The target is an E3 ubiquitin-protein ligase from Clupeocephala, possibly just one domain of it.

Target sequence: MSKRSTRDLEKTQPWRAIGGATGDSKDDQCCICMSEFTNKQQLKCKHAFCKDCLQKAVQHSGPICPICKDVFGLVKGNQPDGTMKWKKHKYIDLPGFPGCGHIEITYNIPTGLQKKNHPNPGQYFAGTTRTAYLPGNKEGNEVLHLLEKAFEHKLIFAVGASRLSGWENRVTWNDIHHKTSMTGGPECYGYPDETYLSRVKEELKAKGIE

Starting minibinder: QDRIRRIFQRIAARLSRNDKKVAKAIKRALRQRGGGNAPGDPDDPGDDQDLEEIFQAYQQAQQRFLKKLEARLARQ

Predicted complex (target, then binder):
Amino acid sequence: MSKRSTRDLEKTQPWRAIGGATGDSKDDQCCICMSEFTNKQQLKCKHAFCKDCLQKAVQHSGPICPICKDVFGLVKGNQPDGTMKWKKHKYIDLPGFPGCGHIEITYNIPTGLQKKNHPNPGQYFAGTTRTAYLPGNKEGNEVLHLLEKAFEHKLIFAVGASRLSGWENRVTWNDIHHKTSMTGGPECYGYPDETYLSRVKEELKAKGIE
Amino acid sequence: QDRIRRIFQRIAARLSRNDKKVAKAIKRALRQRGGGNAPGDPDDPGDDQDLEEIFQAYQQAQQRFLKKLEARLARQ
Repeated sequence: MSKRSTRDLEKTQPWRAIGGATGDSKDDQCCICMSEFTNKQQLKCKHAFCKDCLQKAVQHSGPICPICKDVFGLVKGNQPDGTMKWKKHKYIDLPGFPGCGHIEITYNIPTGLQKKNHPNPGQYFAGTTRTAYLPGNKEGNEVLHLLEKAFEHKLIFAVGASRLSGWENRVTWNDIHHKTSMTGGPECYGYPDETYLSRVKEELKAKGIE
Repeated sequence: QDRIRRIFQRIAARLSRNDKKVAKAIKRALRQRGGGNAPGDPDDPGDDQDLEEIFQAYQQAQQRFLKKLEARLARQ
């Protein structure tokens, strides 16, 4: 520790100067390494870290503040290549959203080879085609736009095991929830579900999609 | 176009009941394959079947039906 050369305990050290230090002695230390800042990097949320500590945290967990979880950079997933399309329907309303029709989203992820950022590189994964639904109102269109951004950032799908069957090398939903039924309520992945649009916007926000 | 909207409103309740019946039957079948555990034991399939994939096939069939119905009603 380079500060060991200044380990003179009798000098007016903070622990000796009662009332001379701020009430928060943690403000001058990186909470990752528990040492004085080296190349201090301050995030927009005002939390700060050593440059190297922040780089390692970002490499491990993404551009997310380790203290408050504020997203400060582009979150990227490992979704394989594919397409996202949507179509609006005027005359079929989702339960809970009368008078506005609905938006039908179609995702297509073709079968392909796993890459280094997938669980089993060099093995094939089985592709999928999935359909999801949003109300055709202002908030539904807002969520559609956010989902388009999330798809571009590779955040909608992942490659892994089926959660229920355990089958390996499958395209699965990531942690952004979709309504895959028009009806049947929450237990059927469908409508009505009066808090769904709020919940999915929060999920998207947690990934840096605003 | 209120007529088309009203028709879909009336069938939505039936579709929801069918959805719930199918989902319940799938969940029950998966619990039995997982060893006949006490009620409320979630998602231990014990075999190759995927509840999400099985329910998706039902949803796709329903979607195809609704698309045909919408197209037929739009011609009137």

Every structure and outcome here is computed, and none has been confirmed by experiment.

The first step makes the mutations Q49E and E52I, and the binder's predicted hold on the target loosens sharply. The variant has no reliable bound position, so its contacts cannot be read. In the parent sequence, Gln49 has no steady partner, while Glu52 forms a salt bridge with the target's Arg130 and a hydrogen bond with its Trp173. Isoleucine's hydrocarbon side chain can make neither, a plausible cause of the drop, though Q49E may contribute.

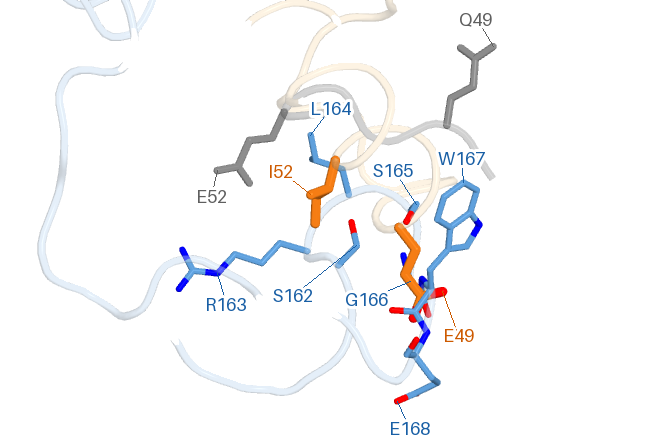
E52I and Q49E, laid onto the earlier pose near the target's Ser162 to Glu168, with old side chains gray, new ones orange and target residues blue. Here and below, any dashes link polar atoms that lie close in one sampled model; the description keeps to bonds found in a majority of the models.

Back on the starting design, a binder bearing F8L, P45E and R64Q is predicted to stick far worse than the parent sequence. Again, no trustworthy placement emerges. Of the replaced residues, only Phe8 has a steady contact, resting against the target's Ile92. Leucine is also hydrophobic but lacks the broad ring, so it may cover that surface less well.

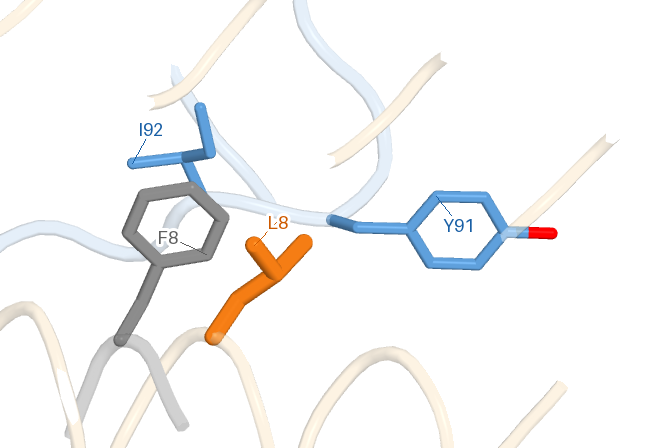
F8L beside the target's Tyr91 and Ile92.

With Q49D, Q63Y and K67Y in place, the binder is predicted to outperform the parent sequence. Gln63 and Lys67 give up a hydrogen bond and a salt bridge to the target's Glu104. In exchange, Tyr63 lies against the target's Tyr133 and Met182, hydrogen bonding to the latter's backbone. Tyr67 nestles among the target's His89, Ile92, His102, Glu104 and Met182, with a hydrogen bond to His102. Tyrosine seems suited to this mixed surface, offering a ring for packing and a hydroxyl for polar partners. Asp49 only grazes the target, but the binder also shifts position, so the credit cannot be divided. All three mutations join the parent sequence.

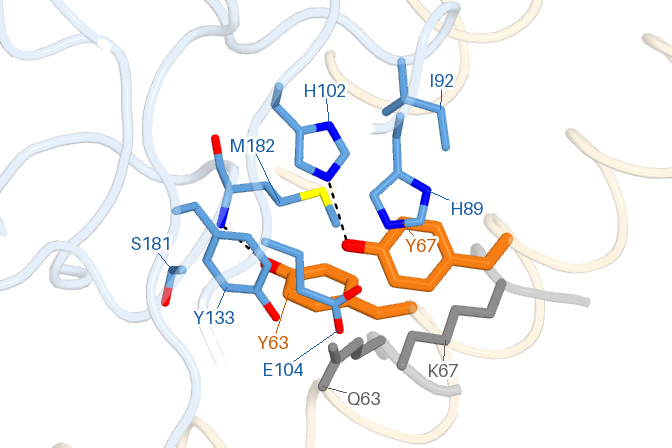
K67Y and Q63Y among the target's His89, Ile92, His102, Glu104, Tyr133 and Met182.

Next come D44E and Y63W, and the modelled grip weakens greatly. The binder's Trp63 still touches the target's Met182 and reaches Ile92, but loses Tyr133 and the backbone hydrogen bond. Its double ring may be too bulky to sit as tyrosine does. In the binder's loop, the longer Glu44 drops the hydrogen bond that Asp44 makes to the target's His177, so either mutation could be responsible.

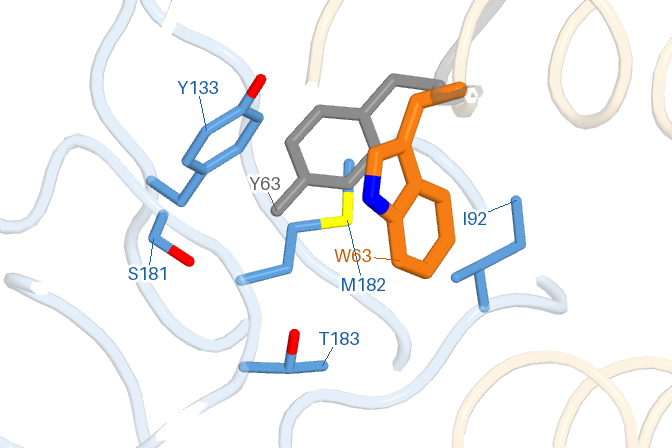
Y63W near the target's Ile92, Tyr133 and Met182.

The binder carrying K20E, D44L and F55Y is expected to stick much less well than the parent sequence. Lys20 rests on the target's Gly184 and Phe55 on its Cys188, whereas their replacements only skim the surface. Leu44 cannot keep the hydrogen bond to the target's His177. Reversing the charge at binder position 20 might also be unwelcome near the target's acidic Glu187, though nothing isolates that effect.

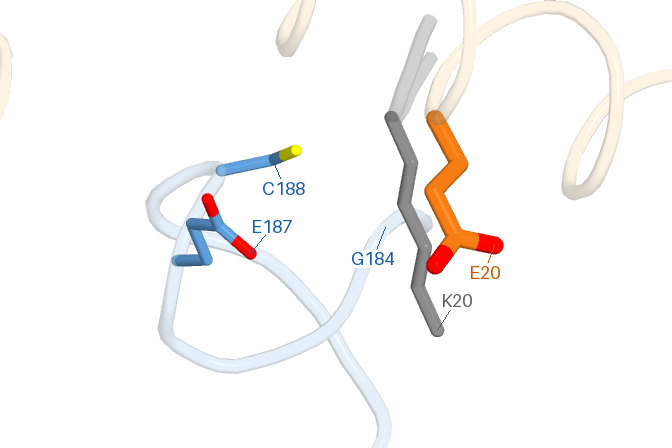
K20E beside the target's Gly184, Glu187 and Cys188.

With L30I, E52S and E53R, the binder underperforms the parent sequence in the prediction. Ser52 appears too short to replace Glu52, which now pairs with the target's Arg130 and hydrogen bonds to Trp173 and Thr180. Arg53 loses the contact Glu53 has with Arg130, as might be expected of a like charge, and Ile30 lets go of the target's Leu164. The binder shifts, and a new salt bridge from its Asp43 to the target's Arg199 does not make up the difference.

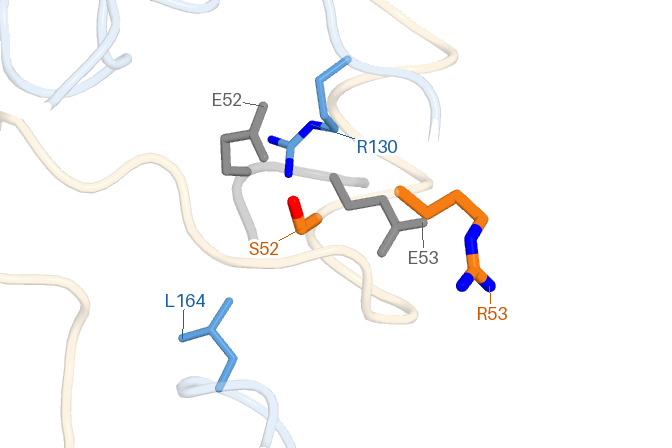
E52S and E53R near the target's Arg130 and Leu164, with the old binder laid onto the new pose.

Y63F and Y67Q together slacken the computed hold considerably. The binder's Phe63 keeps a ring against the target's Tyr133 and Met182 but loses the backbone hydrogen bond. Gln67 hydrogen bonds to the target's His89 and His102, yet no longer packs against Ile92, His102 or Glu104. This suggests that polar bonds alone cannot replace the ring at position 67, although the two mutations are not tested apart.

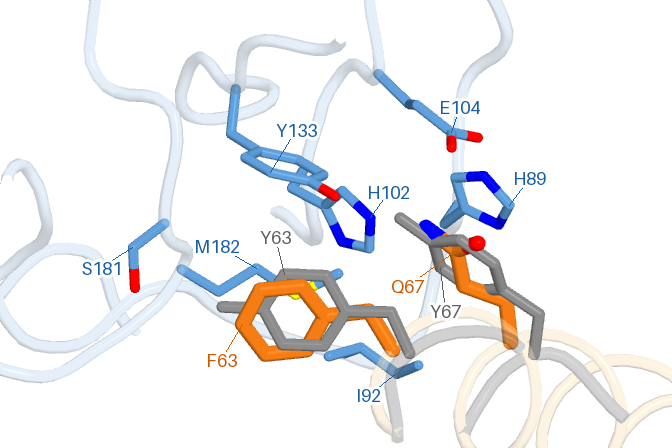
Y67Q and Y63F with the target's His89, His102, Tyr133, Ser181 and Met182.

A binder bearing D47K, F55K and Q56A is predicted to stick worse than the parent sequence. Lys47 replaces a salt bridge to the target's Arg163 with a like charge that hardly touches it. Ala56 has no polar group to maintain the hydrogen bonds from Gln56 to the target's Arg130, Thr131 and Thr180. Lys55 does find hydrogen bonds to the target's Thr180, Ser181 and Cys188, but these apparently fail to repay the losses, which include the packing of Phe55.

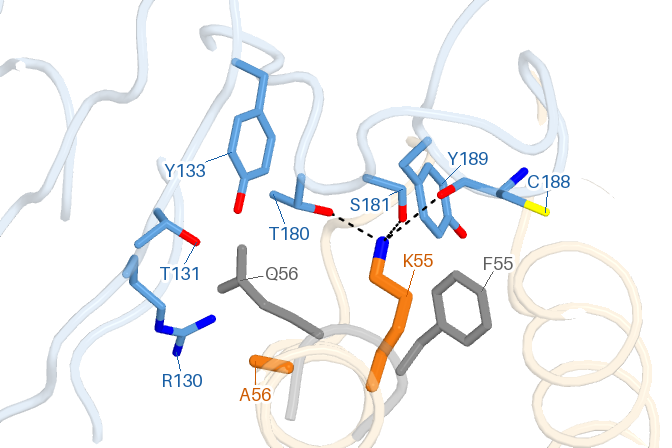
F55K and Q56A near the target's Arg130, Thr131, Thr180, Ser181 and Cys188.

With I4Y and Y67S in place, the modelled binder falls far behind the parent sequence. Tyr4 leans on the target's Tyr91 just as Ile4 does. Little Ser67, however, keeps none of the tyrosine's contacts. It retains a hydroxyl but has neither the reach nor the ring, which makes it the likelier culprit and fits the glutamine result.

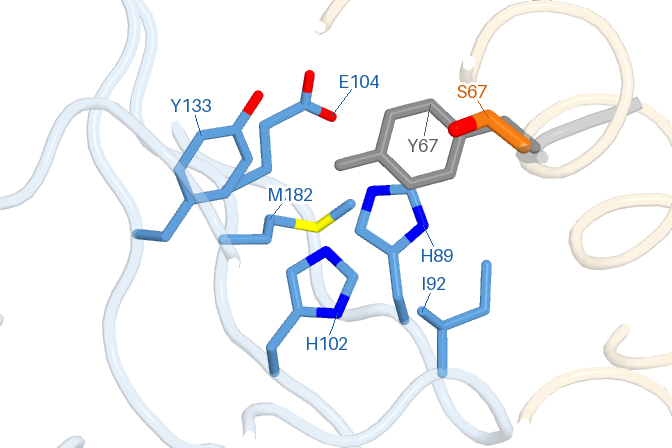
Y67S among the target's His89, Ile92, His102, Glu104 and Met182.

The following step pairs K20T with L51E, and the predicted hold loosens. The shorter Thr20 only brushes the target's Gly184, where lysine packs. Glu51 stays against the target's Tyr189 and adds a hydrogen bond, while the binder's Gln56 loses its bond to the target's Arg130. Both replacements at position 20 thin its contact, hinting that lysine's long chain is useful. Putting a charge in place of leucine may carry its own cost.

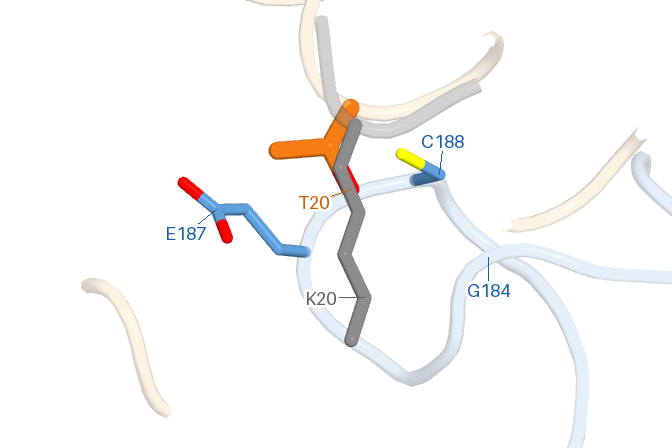
K20T beside the target's Gly184, Glu187 and Cys188.

With D49H and L66M, the binder is expected to stick about as well as the parent sequence. His49 gains a hydrogen bond to the target's Arg130, and Met66 settles onto its Ile92, both replacing glancing contacts. Meanwhile, the binder's Gln56 loses its packing on the target's Thr131 and its bond to Thr180. Gains and losses may cancel, and neither mutation is kept.

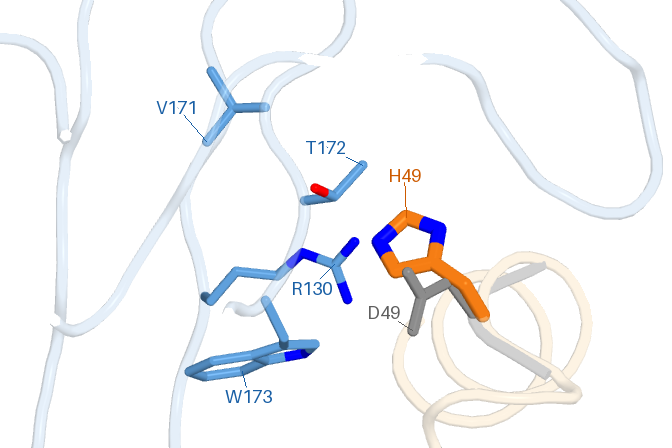
D49H near the target's Arg130, Thr172 and Trp173.

With A12L and A23H in place, the binder outperforms the parent sequence in the prediction. Both alanines, on the first helix, scarcely reach the target. Leu12 now spans the target's Ile92 and Thr183, while His23 lies against its Cys188 and Tyr189 and hydrogen bonds to the tyrosine. The larger side chains probably fill spare room, with leucine supplying nonpolar surface and histidine a polar ring. Their separate contributions are unknown, and both enter the parent sequence.

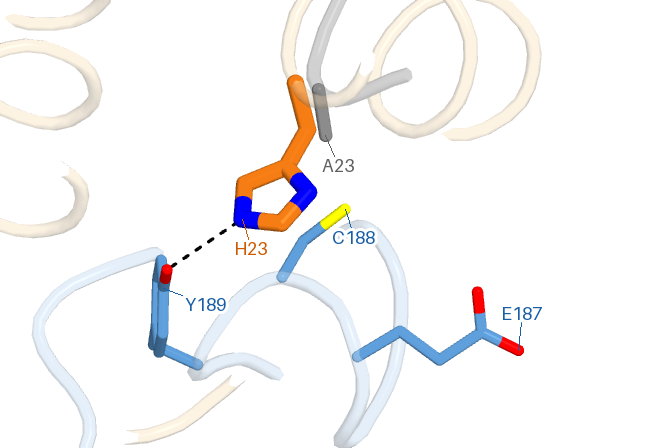
A23H beside the target's Glu187, Cys188 and Tyr189.

Three loop mutations, G34A, A38N and P45E, leave the computed hold essentially unchanged. These positions touch the target faintly at most, before or after. Even the loss of the salt bridge from the binder's Asp47 to the target's Arg163 brings no clear penalty. P45E is tolerated here, which points toward F8L or R64Q in the second step's drop. The parent sequence stays as it is.

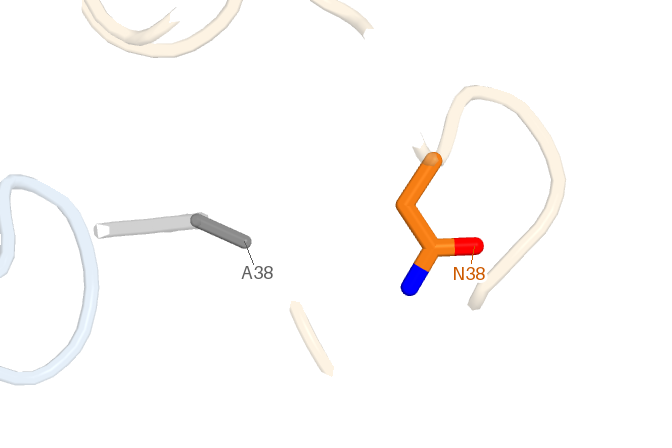
A38N, with the old binder laid onto the new pose and no target residue close enough to draw.

The binder bearing K27R and A74I is predicted to stick about as well as the parent sequence. Neither lysine nor arginine at position 27 engages the target steadily. Ile74 rests on the target's Tyr91, as alanine already does, while the binder's Glu70 loses its contacts with Lys90 and Tyr91. The extra bulk seems to buy nothing, and the pair is set aside.

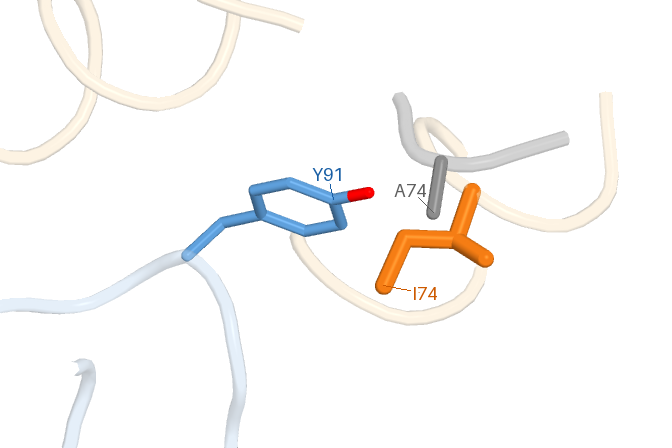
A74I beside the target's Tyr91.

With G34L and Y63M in place, the modelled binder roughly matches the parent sequence, and the mutations are not kept. Leu34 gains a contact with the target's Leu164. Met63 keeps packing on the target's Met182 but gives up Tyr133 and the tyrosine's hydrogen bonds. Those bonds therefore look dispensable in this setting, whether because flexible methionine fits well enough or because Leu34 compensates.

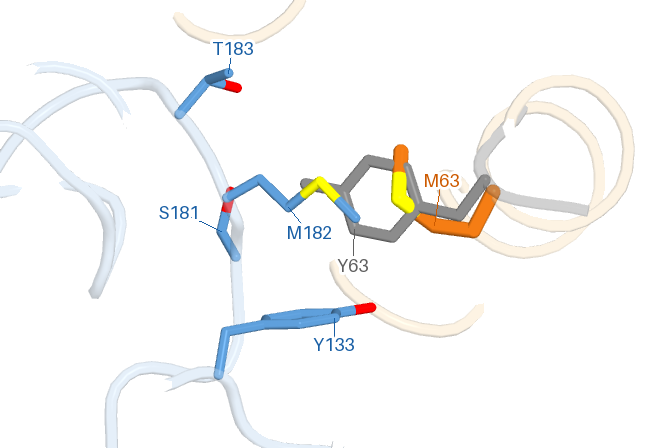
Y63M near the target's Tyr133, Ser181, Met182 and Thr183.

The best design carries A12L, A23H, Q49D, Q63Y and K67Y. It is predicted to bind better than the start, with a confidently modelled interface.

Final sequence: QDRIRRIFQRILARLSRNDKKVHKAIKRALRQRGGGNAPGDPDDPGDDDDLEEIFQAYQQAQYRFLYKLEARLARQ

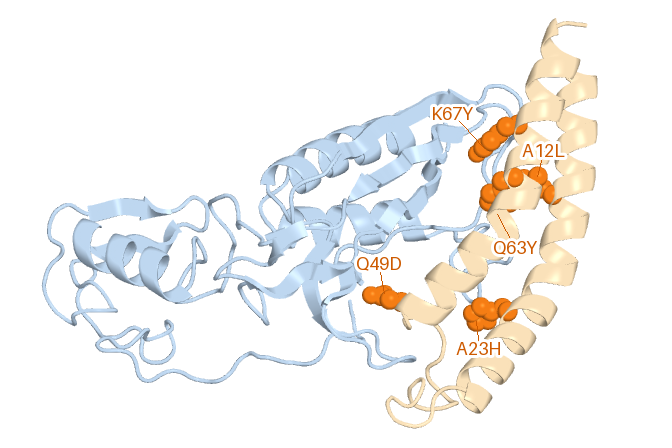
The whole final complex, with the target pale blue, the binder pale orange and side chains that differ from the start as orange spheres.

For this target, the predictions favor broad packing supported by well-placed polar groups. On the binder's second helix, they favor tyrosine at 67, against the target's His89, Ile92, His102 and Met182. Position 63 suits a side chain that covers Met182, with tyrosine working and methionine tolerated alongside Leu34. Glu52 and Gln56 supply the charge and hydrogen bonds around the target's Arg130 and Thr180, and Phe55 covers its Cys188 and Tyr189. On the first helix, the favored residues are Phe8 and Leu12 against the target's Ile92, with Lys20 and His23 by its Cys188.

The predictions argue against shrinking binder position 67, removing the acid at 52, shortening Lys20 or placing tryptophan at 63. Replacing Asp44 also accompanies large predicted losses, while loop positions 34, 38 and 45 appear forgiving. Since the mutations always come in groups, each of these preferences remains an inference.